Side-chain changes in an antibody Fv against a Streptomyces response regulator

The target was a response regulator transcription factor from Streptomyces kaniharaensis (residues unprefixed): MVTLTSRQQQILRLVAEGHTNAAIGRRLNITEQAAGSAVARLLAKLGARDRANLVHIAHQHRLLTHVECGTHNGYRRHQKRREPACTDCREAERIHSAIRRAQTRRAA

The starting Fv (heavy chain H: and light chain L:, each numbered sequentially) was: VH: QVQLQESGPGLVKPSETLSLTCTVSGGSVNSDESSWIRQPPGKGLEWIGYISAIGFTSYNPSLRSRVTISVDTSKNQFSLKLSSVTAADTAVYYCARLAEDDDNPFGVRVIWGQGTMVTVSS VL: DIQMTQSPSSLSASVGDRVTITCQASQDIGNLLNWYQQKPGKAPKLLIYDASNLQTGVPSRFSGSGSGTDFTFTISSLQPEDIATYYCQQFYNQTWTFGLGTKVDIK

Here is the predicted structure of the unmutated complex.
Amino acid sequence: MVTLTSRQQQILRLVAEGHTNAAIGRRLNITEQAAGSAVARLLAKLGARDRANLVHIAHQHRLLTHVECGTHNGYRRHQKRREPACTDCREAERIHSAIRRAQTRRAA
Amino acid sequence: QVQLQESGPGLVKPSETLSLTCTVSGGSVNSDESSWIRQPPGKGLEWIGYISAIGFTSYNPSLRSRVTISVDTSKNQFSLKLSSVTAADTAVYYCARLAEDDDNPFGVRVIWGQGTMVTVSS
Amino acid sequence: DIQMTQSPSSLSASVGDRVTITCQASQDIGNLLNWYQQKPGKAPKLLIYDASNLQTGVPSRFSGSGSGTDFTFTISSLQPEDIATYYCQQFYNQTWTFGLGTKVDIK
Repeated sequence: MVTLTSRQQQILRLVAEGHTNAAIGRRLNITEQAAGSAVARLLAKLGARDRANLVHIAHQHRLLTHVECGTHNGYRRHQKRREPACTDCREAERIHSAIRRAQTRRAA
Repeated sequence: QVQLQESGPGLVKPSETLSLTCTVSGGSVNSDESSWIRQPPGKGLEWIGYISAIGFTSYNPSLRSRVTISVDTSKNQFSLKLSSVTAADTAVYYCARLAEDDDNPFGVRVIWGQGTMVTVSS
Repeated sequence: DIQMTQSPSSLSASVGDRVTITCQASQDIGNLLNWYQQKPGKAPKLLIYDASNLQTGVPSRFSGSGSGTDFTFTISSLQPEDIATYYCQQFYNQTWTFGLGTKVDIK
């Protein structure tokens, strides 16, 4: 069973949604080159030849079934639909909030 | 803290198969890509190949016909086999892993084993 | 196959000197290039990743620049502990290629 970090899951989701490296960079507040390097490392980690192959491999290994649930965006989607958040989405929101608080402490 | 340790015979006879194992501790062998690199005495580094987290392999074209890299998840190890060795295959062999840097967003770490000398001799 | 041409093969400099090492890739590799330091009997140590980013814990006198095919590694003020062999390494397209190395000595 392969395991992705939170950031690798973010990159994978954005690639699967069809974002370019420039768009990924804007959304994550990093340079296009940094996004490109991160995508390249994810391709190598999953043995993917290109972005389309990456999405295919991720689907085969069920890495994308948690992109919609178990994410900050998944939590927001439940709120938008005025429904209870699933367990995975609630945990992702706790993790997202903890990471943001830790980043604020390091920046201070 | 992930650590890597190479193991295997230090002496291999010509025409036989060199077989090395890298044991991963402090992390899972399936978390990141795992590489083998070698360095003949007094010479530079030569990449042998890697195995991805899902078992995809990529090999140095000059060695591809003789190389197999594999993973044993039950032992948390990855391995190198190099067939039909000659004296030219005498080198220090390193295992290495490329991982994300936990302390630096979008940073990387490369974790190396200490290296093991393999001599090909009659 | 991506070839990496590293120069010079060796150099000698005085403590405090600025040292520059170059690598040239046989094709455009973007910024997908690392720089390593290796001391005798030790495994290589990553200093610079993605052409220009300083690895955590590496002194600021080390730096890297370039993209595409031409890359430069600089030690701004050479120290005695910087005696080592330095390697560039591309990681474009799921392969690795190391340069032949640059041996750095003190005069």

All structures and binding outcomes described here were computed predictions, not experimental observations.

(1) H:A53D replaced a CDR-H2 alanine that rested against target Lys45 and shared a main-chain hydrogen bond with it. The change was predicted to be strongly deleterious relative to the starting design, which remained the reference. No reliable binding geometry emerged. Although lysine is positive, a carboxylate beside its backbone may have lost water without reaching a compensating charge.

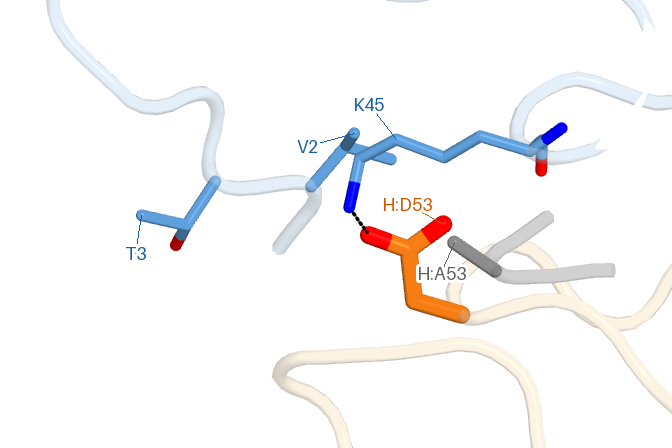
H:A53D beside target Val2, Thr3 and Lys45, with the old side chain gray, the new one orange and target residues blue. These views use one predicted model apiece and draw its polar contacts as dashes; the description keeps to bonds found in a majority of the models.

(2) H:P105W altered a CDR-H3 proline that only grazed Arg7. The candidate was a poorer predicted binder and was dropped. Its placement was uncertain; the large indole may have crowded the site or reshaped the loop.

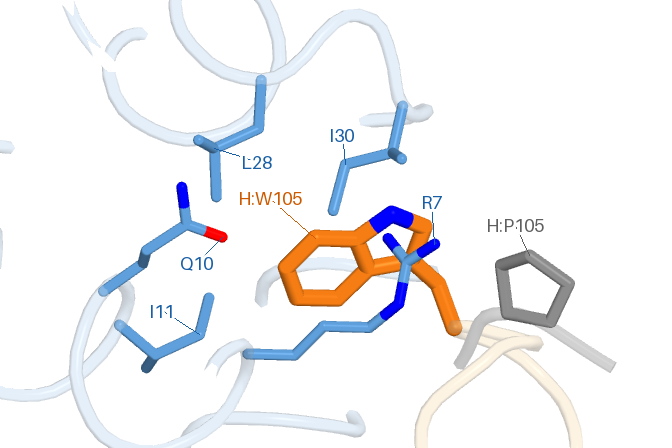
H:P105W near target Arg7, Ile11, Leu28 and Ile30.

(3) L:N31Q lengthened a CDR-L1 amide that hydrogen-bonded to Ser37. It was predicted to be neutral and was not kept. Glutamine preserved that bond and reached Gln33, touching it and bonding to its backbone, but the cost of ordering a longer side chain may have offset these additions.

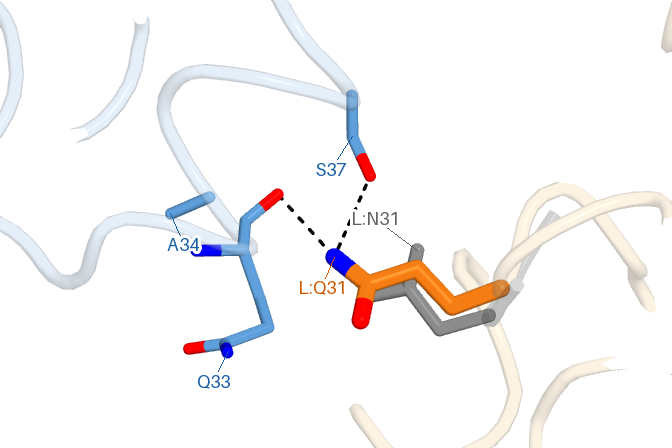
L:N31Q with target Gln33, Ala34 and Ser37.

(4) H:Y50E exchanged a CDR-H2 tyrosine that hydrogen-bonded to the backbone of Ala44. This was predicted to destabilize the complex severely, and the reference stood. The binding mode was unresolved. Glutamate lacks the ring and cannot donate to a carbonyl, so it probably brought an unsatisfied charge to the site.

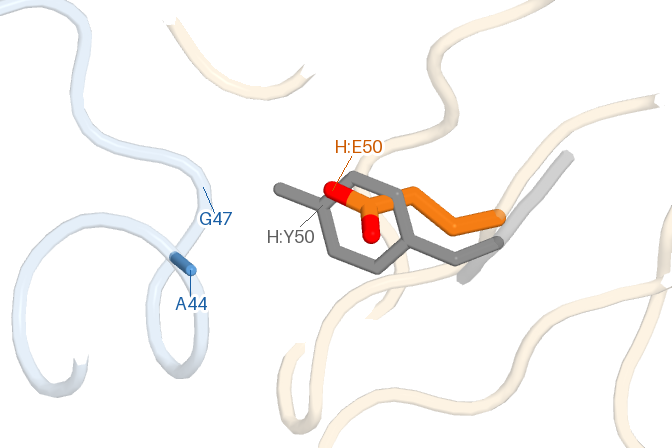
H:Y50E near target Ala44 and Gly47.

(5) H:A53S added a hydroxyl to the alanine lying against Lys45. The candidate was level with the reference by the score and was not adopted. Serine kept the main-chain bond and added its own to the Lys45 backbone, while H:Pro105 settled against Arg7. A small, uncharged donor apparently made an even trade of packing for hydrogen bonding.

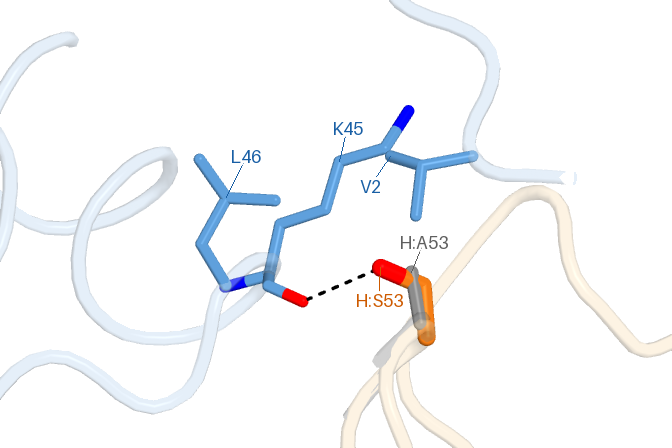
H:A53S with target Val2, Lys45 and Leu46.

(6) H:A53Y put an aromatic ring in place of the same methyl group next to Lys45. It was expected to hurt binding greatly and was discarded. The Fv could not be positioned with confidence, plausibly because a broad, rigid ring did not fit where the two backbones met.

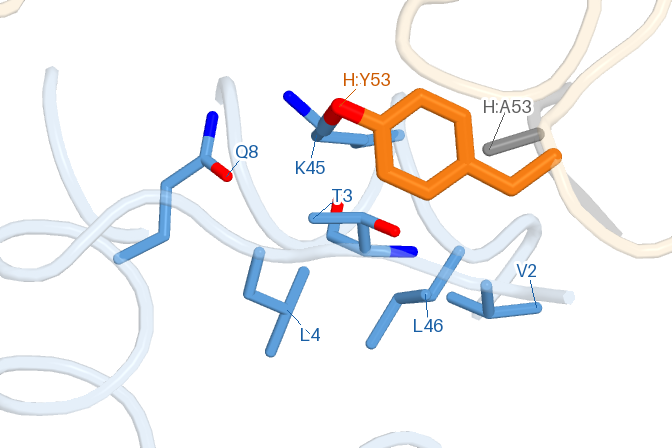
H:A53Y among target Val2, Thr3, Leu4, Gln8, Lys45 and Leu46.

(7) H:A53W/I54Y/F106E paired a change at the Lys45 contact with changes at two hydrophobic sites. H:Ile54 had nestled among Val2, Leu46, Ile57 and His61, while H:Phe106 had lain against Arg7, Leu28, Ile30 and Ala38, its backbone bonded to Arg41. Far inferior by the score, the candidate was set aside. It gave no dependable structure. Crowding in CDR-H2 and a charge on a largely nonpolar patch were both plausible causes, but could not be separated.

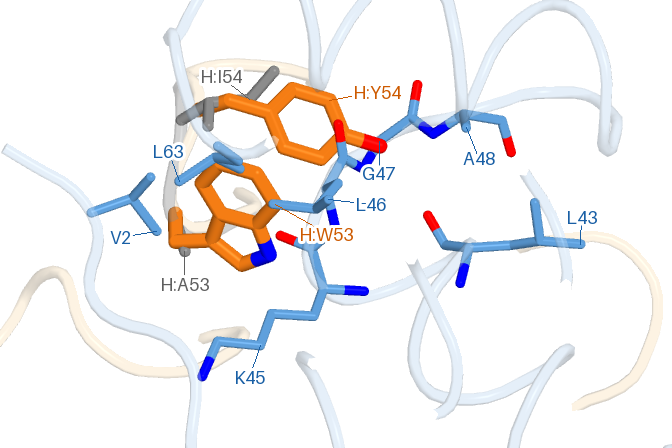
H:A53W/I54Y laid onto the reference pose, near target Val2, Lys45, Leu46 and Gly47.

(8) H:Y50F removed only the hydroxyl from the tyrosine bonded to Ala44. The change was predicted to be deleterious, though less so than glutamate, and tyrosine stayed. New contacts could not be assigned. The comparison suggested that both ring and hydroxyl contributed in this reference.

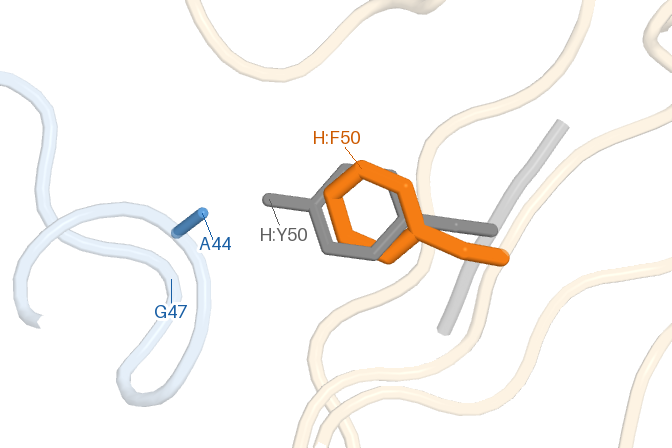
H:Y50F near target Ala44 and Gly47.

(9) L:L32S shortened a CDR-L1 leucine that covered Ser37 and Ala40. The result was a poorer predicted binder, so leucine was retained. No clear arrangement was obtained, but serine was probably too short and polar to cover these small helical residues.

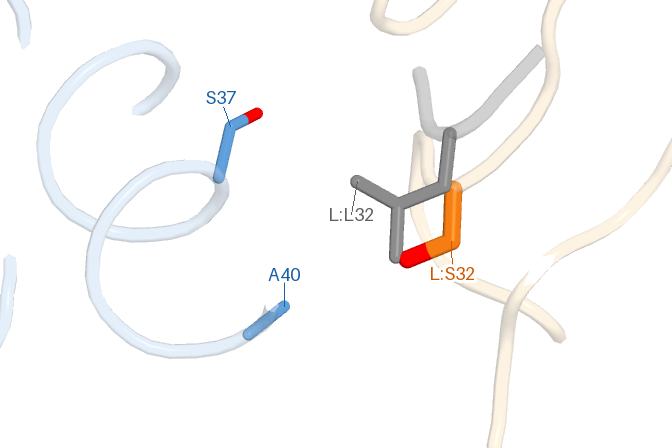
L:L32S facing target Ser37 and Ala40.

(10) H:E33L replaced a CDR-H1 glutamate that made only glancing contact with Ala44 and Lys45. It was predicted to be beneficial, and the candidate became the reference. Leucine packed against Ala44 and H:Ser52 met Lys45, although the hydrogen bonds from H:Tyr50 to Ala44 and from L:Gln94 to Leu43 disappeared. The alanine's methyl group probably suited a nonpolar neighbor better than a carboxylate that had formed no salt bridge to the target.

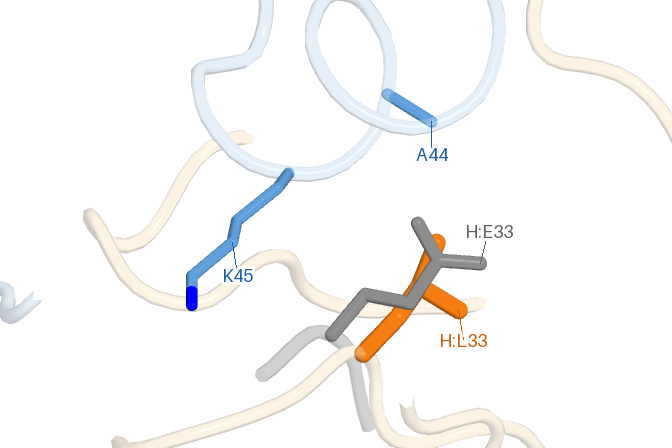
H:E33L beside target Ala44 and Lys45.

(11) H:A53Q/F56T with L:N31H changed residues that contacted Lys45, Gly47 and Ser37, respectively. The combination was predicted to be neutral and was not carried forward. H:Gln53 kept its hold on Lys45, touched Val2 and bonded to the Thr3 backbone. H:Thr56 still met Gly47, and L:His31 exchanged the Ser37 bond for contact with Gln33. Elsewhere, H:Ile54 gained contact with Ile57, and H:Leu98 with Arg41. A flexible, uncharged side chain thus seemed to fit at H:53, although opposing effects might have cancelled.

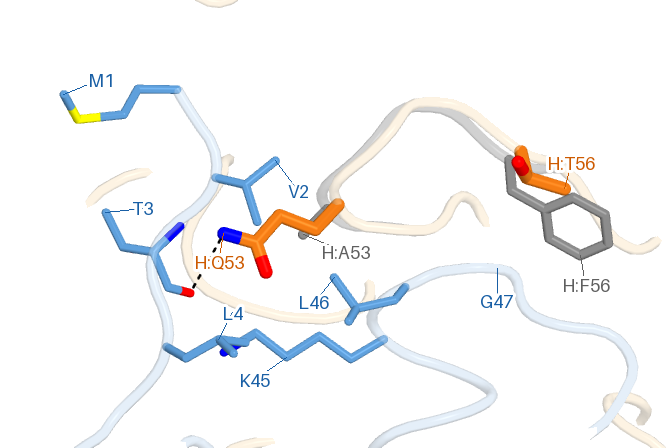
H:A53Q/F56T with target Val2, Thr3, Lys45 and Gly47.

(12) H:F106Y added a hydroxyl to the CDR-H3 ring, which in this reference touched Arg7, Ile30 and Ala38. It was expected neither to help nor to hurt, and phenylalanine remained. Tyrosine lay against Arg7, Leu28 and Ile30, its backbone bonded to Arg41, and H:Leu98 also met that arginine. The hydroxyl found no evident partner, which may explain the indifference.

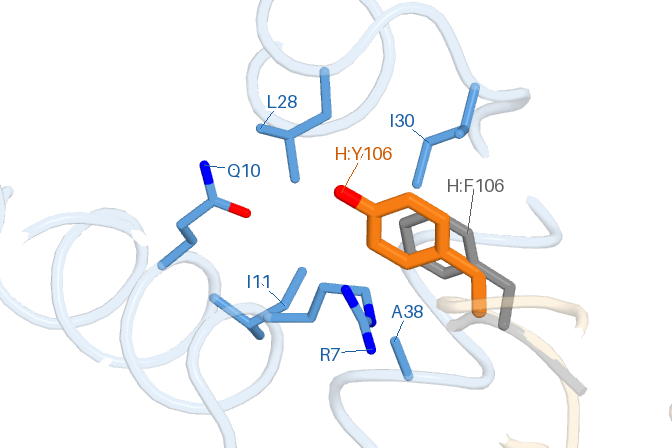
H:F106Y among target Arg7, Leu28, Ile30 and Ala38.

(13) L:G30R gave a side chain to a CDR-L1 position that had no persistent target contact. Predicted to stabilize the complex, it entered the reference. Arginine hydrogen-bonded to the Gly36 backbone, while H:Asn30 bonded to the Met1 backbone and H:Leu98 packed against Arg41. Glycine leaves the main chain of a helix accessible, and a long donor could probably reach it from the rim of the interface.

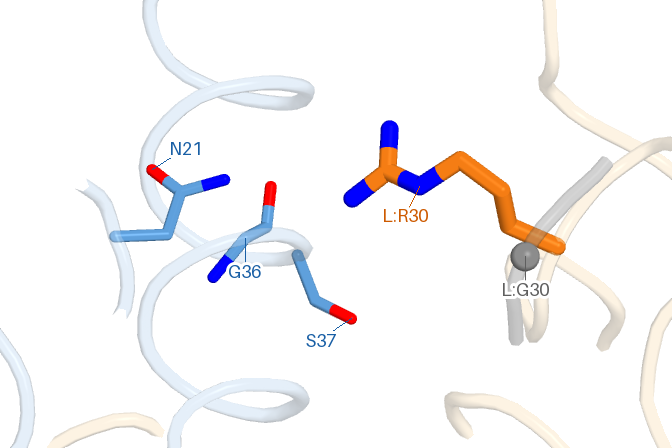
L:G30R near target Asn21, Gly36 and Ser37.

(14) H:Y50W/I54N with L:R30H altered a tyrosine now only brushing Ala44, an isoleucine set against Val2, Leu46 and His61, and the arginine bonded to Gly36. This was a much poorer predicted binder, and the reference was unchanged. H:Trp50 merely skirted Ala44 and Gly47, and L:His30 made no lasting contact. H:Asn54 kept the same neighbors and added a bond to the Leu46 backbone. Burial of a polar amide, loss of arginine's reach or the bulk of tryptophan could each have contributed.

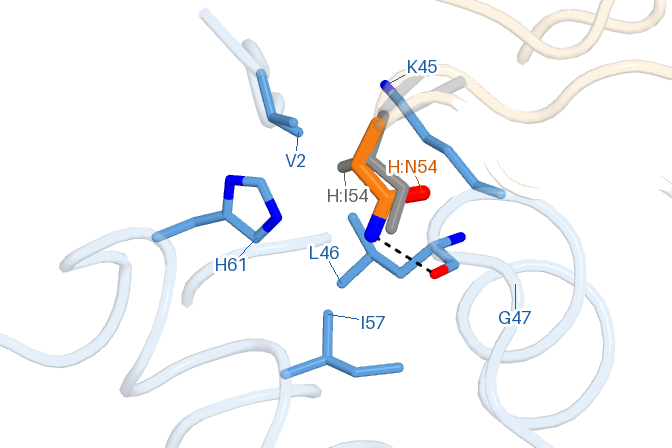
H:I54N with target Val2, Leu46, Ile57 and His61.

(15) H:I54V/P105D/V108P changed that same isoleucine, the proline at the edge of Arg7 and a valine resting on Arg41. The candidate was superior by the score, and all three changes were kept. H:Val54 still fitted against Val2, Leu46 and His61, H:Asp105 formed a salt bridge with Arg7, and H:Pro108 stayed on Arg41 as H:Leu98 lost contact with it. Charge pairing was a plausible source of the gain, but no change was tested alone.

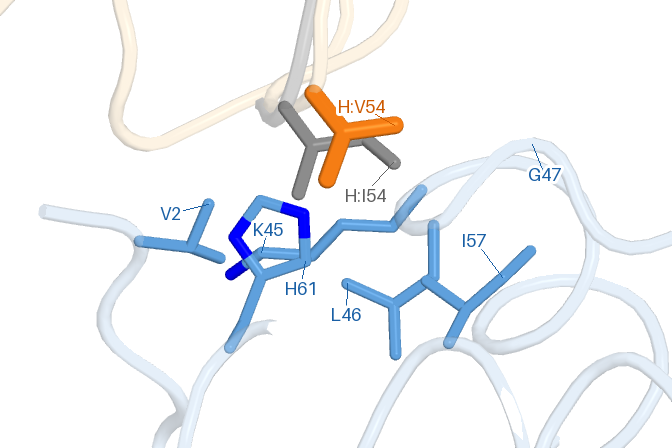
H:I54V with target Val2, Leu46, Ile57 and His61.

(16) H:D32E/F56I/F106M replaced an aspartate paired with Lys45 and two phenylalanines. H:Phe56 had covered Gly47, while H:Phe106 had touched Arg7, Ile11, Leu28 and Ile30 and bonded to Arg41 through its backbone. Together the changes were expected to help, and they were adopted. H:Glu32 kept the salt bridge and H:Ile56 reached both Gly47 and Ile57, but H:Met106 had no stable contact. New packing joined H:Ser52 to Leu46, H:Ala53 to Val2 and H:Asp102 to Thr5, while H:Ser31 lost its bond to Lys45 and H:Glu100 its packing against Gln8. Closer seating of CDR-H2 may have outweighed the losses, though the contacts did not fully explain the result.

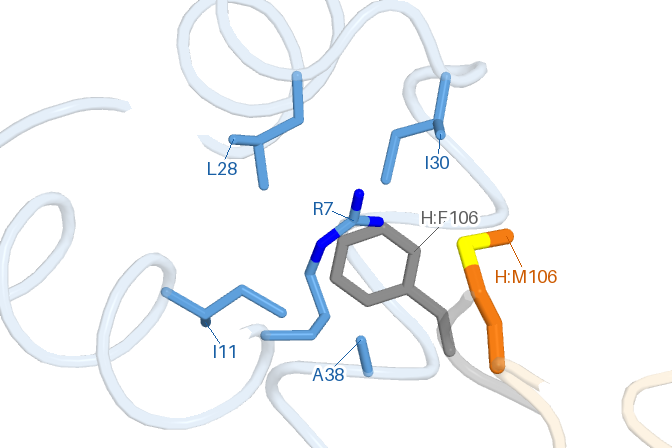
H:F106M with target Arg7, Ile11, Leu28, Ile30 and Ala38.

Candidate 16 was the best design overall and a far better predicted binder than the starting Fv. It carried H:D32E/E33L/I54V/F56I/P105D/F106M/V108P and L:G30R, and its sequence was: VH: QVQLQESGPGLVKPSETLSLTCTVSGGSVNSELSSWIRQPPGKGLEWIGYISAVGITSYNPSLRSRVTISVDTSKNQFSLKLSSVTAADTAVYYCARLAEDDDNDMGPRVIWGQGTMVTVSS VL: DIQMTQSPSSLSASVGDRVTITCQASQDIRNLLNWYQQKPGKAPKLLIYDASNLQTGVPSRFSGSGSGTDFTFTISSLQPEDIATYYCQQFYNQTWTFGLGTKVDIK

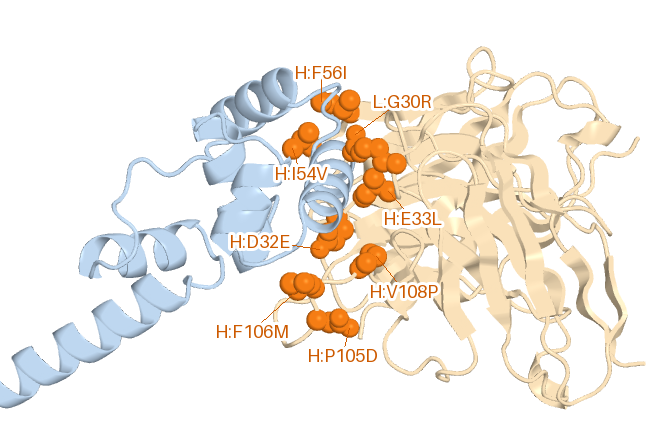
The final complex, with the target pale blue, the binder pale orange and side chains that differ from the start as orange spheres.

The predictions favored aliphatic side chains over the target's helical surface: H:Leu33 on Ala44, L:Leu32 on Ser37 and Ala40, valine or isoleucine at H:54 against Val2, Leu46 and His61, and H:Ile56 on Gly47 and Ile57. Single changes supported the two leucines, whereas H:54 and H:56 were varied only in combinations. At H:53, alanine or serine preserved the main-chain bond to Lys45, and glutamine appeared tolerable.

Around this core, the modelled interface paired acids with the target's basic residues: H:Glu32 with Lys45, and H:Glu100 and L:Asp50 with Arg41, against which H:Pro108 also rested. Arginine was favored at L:30, as was aspartate at H:105 within a combination, although their bonds to Gly36 and Arg7 were not evident in the final complex. An aromatic ring at H:106 appeared dispensable despite its broad contacts.

The predictions disfavored aspartate or an aromatic ring at H:53, replacement of H:Tyr50, tryptophan at H:105 and serine at L:32. Additional hydrogen bonds did not by themselves ensure better predicted binding.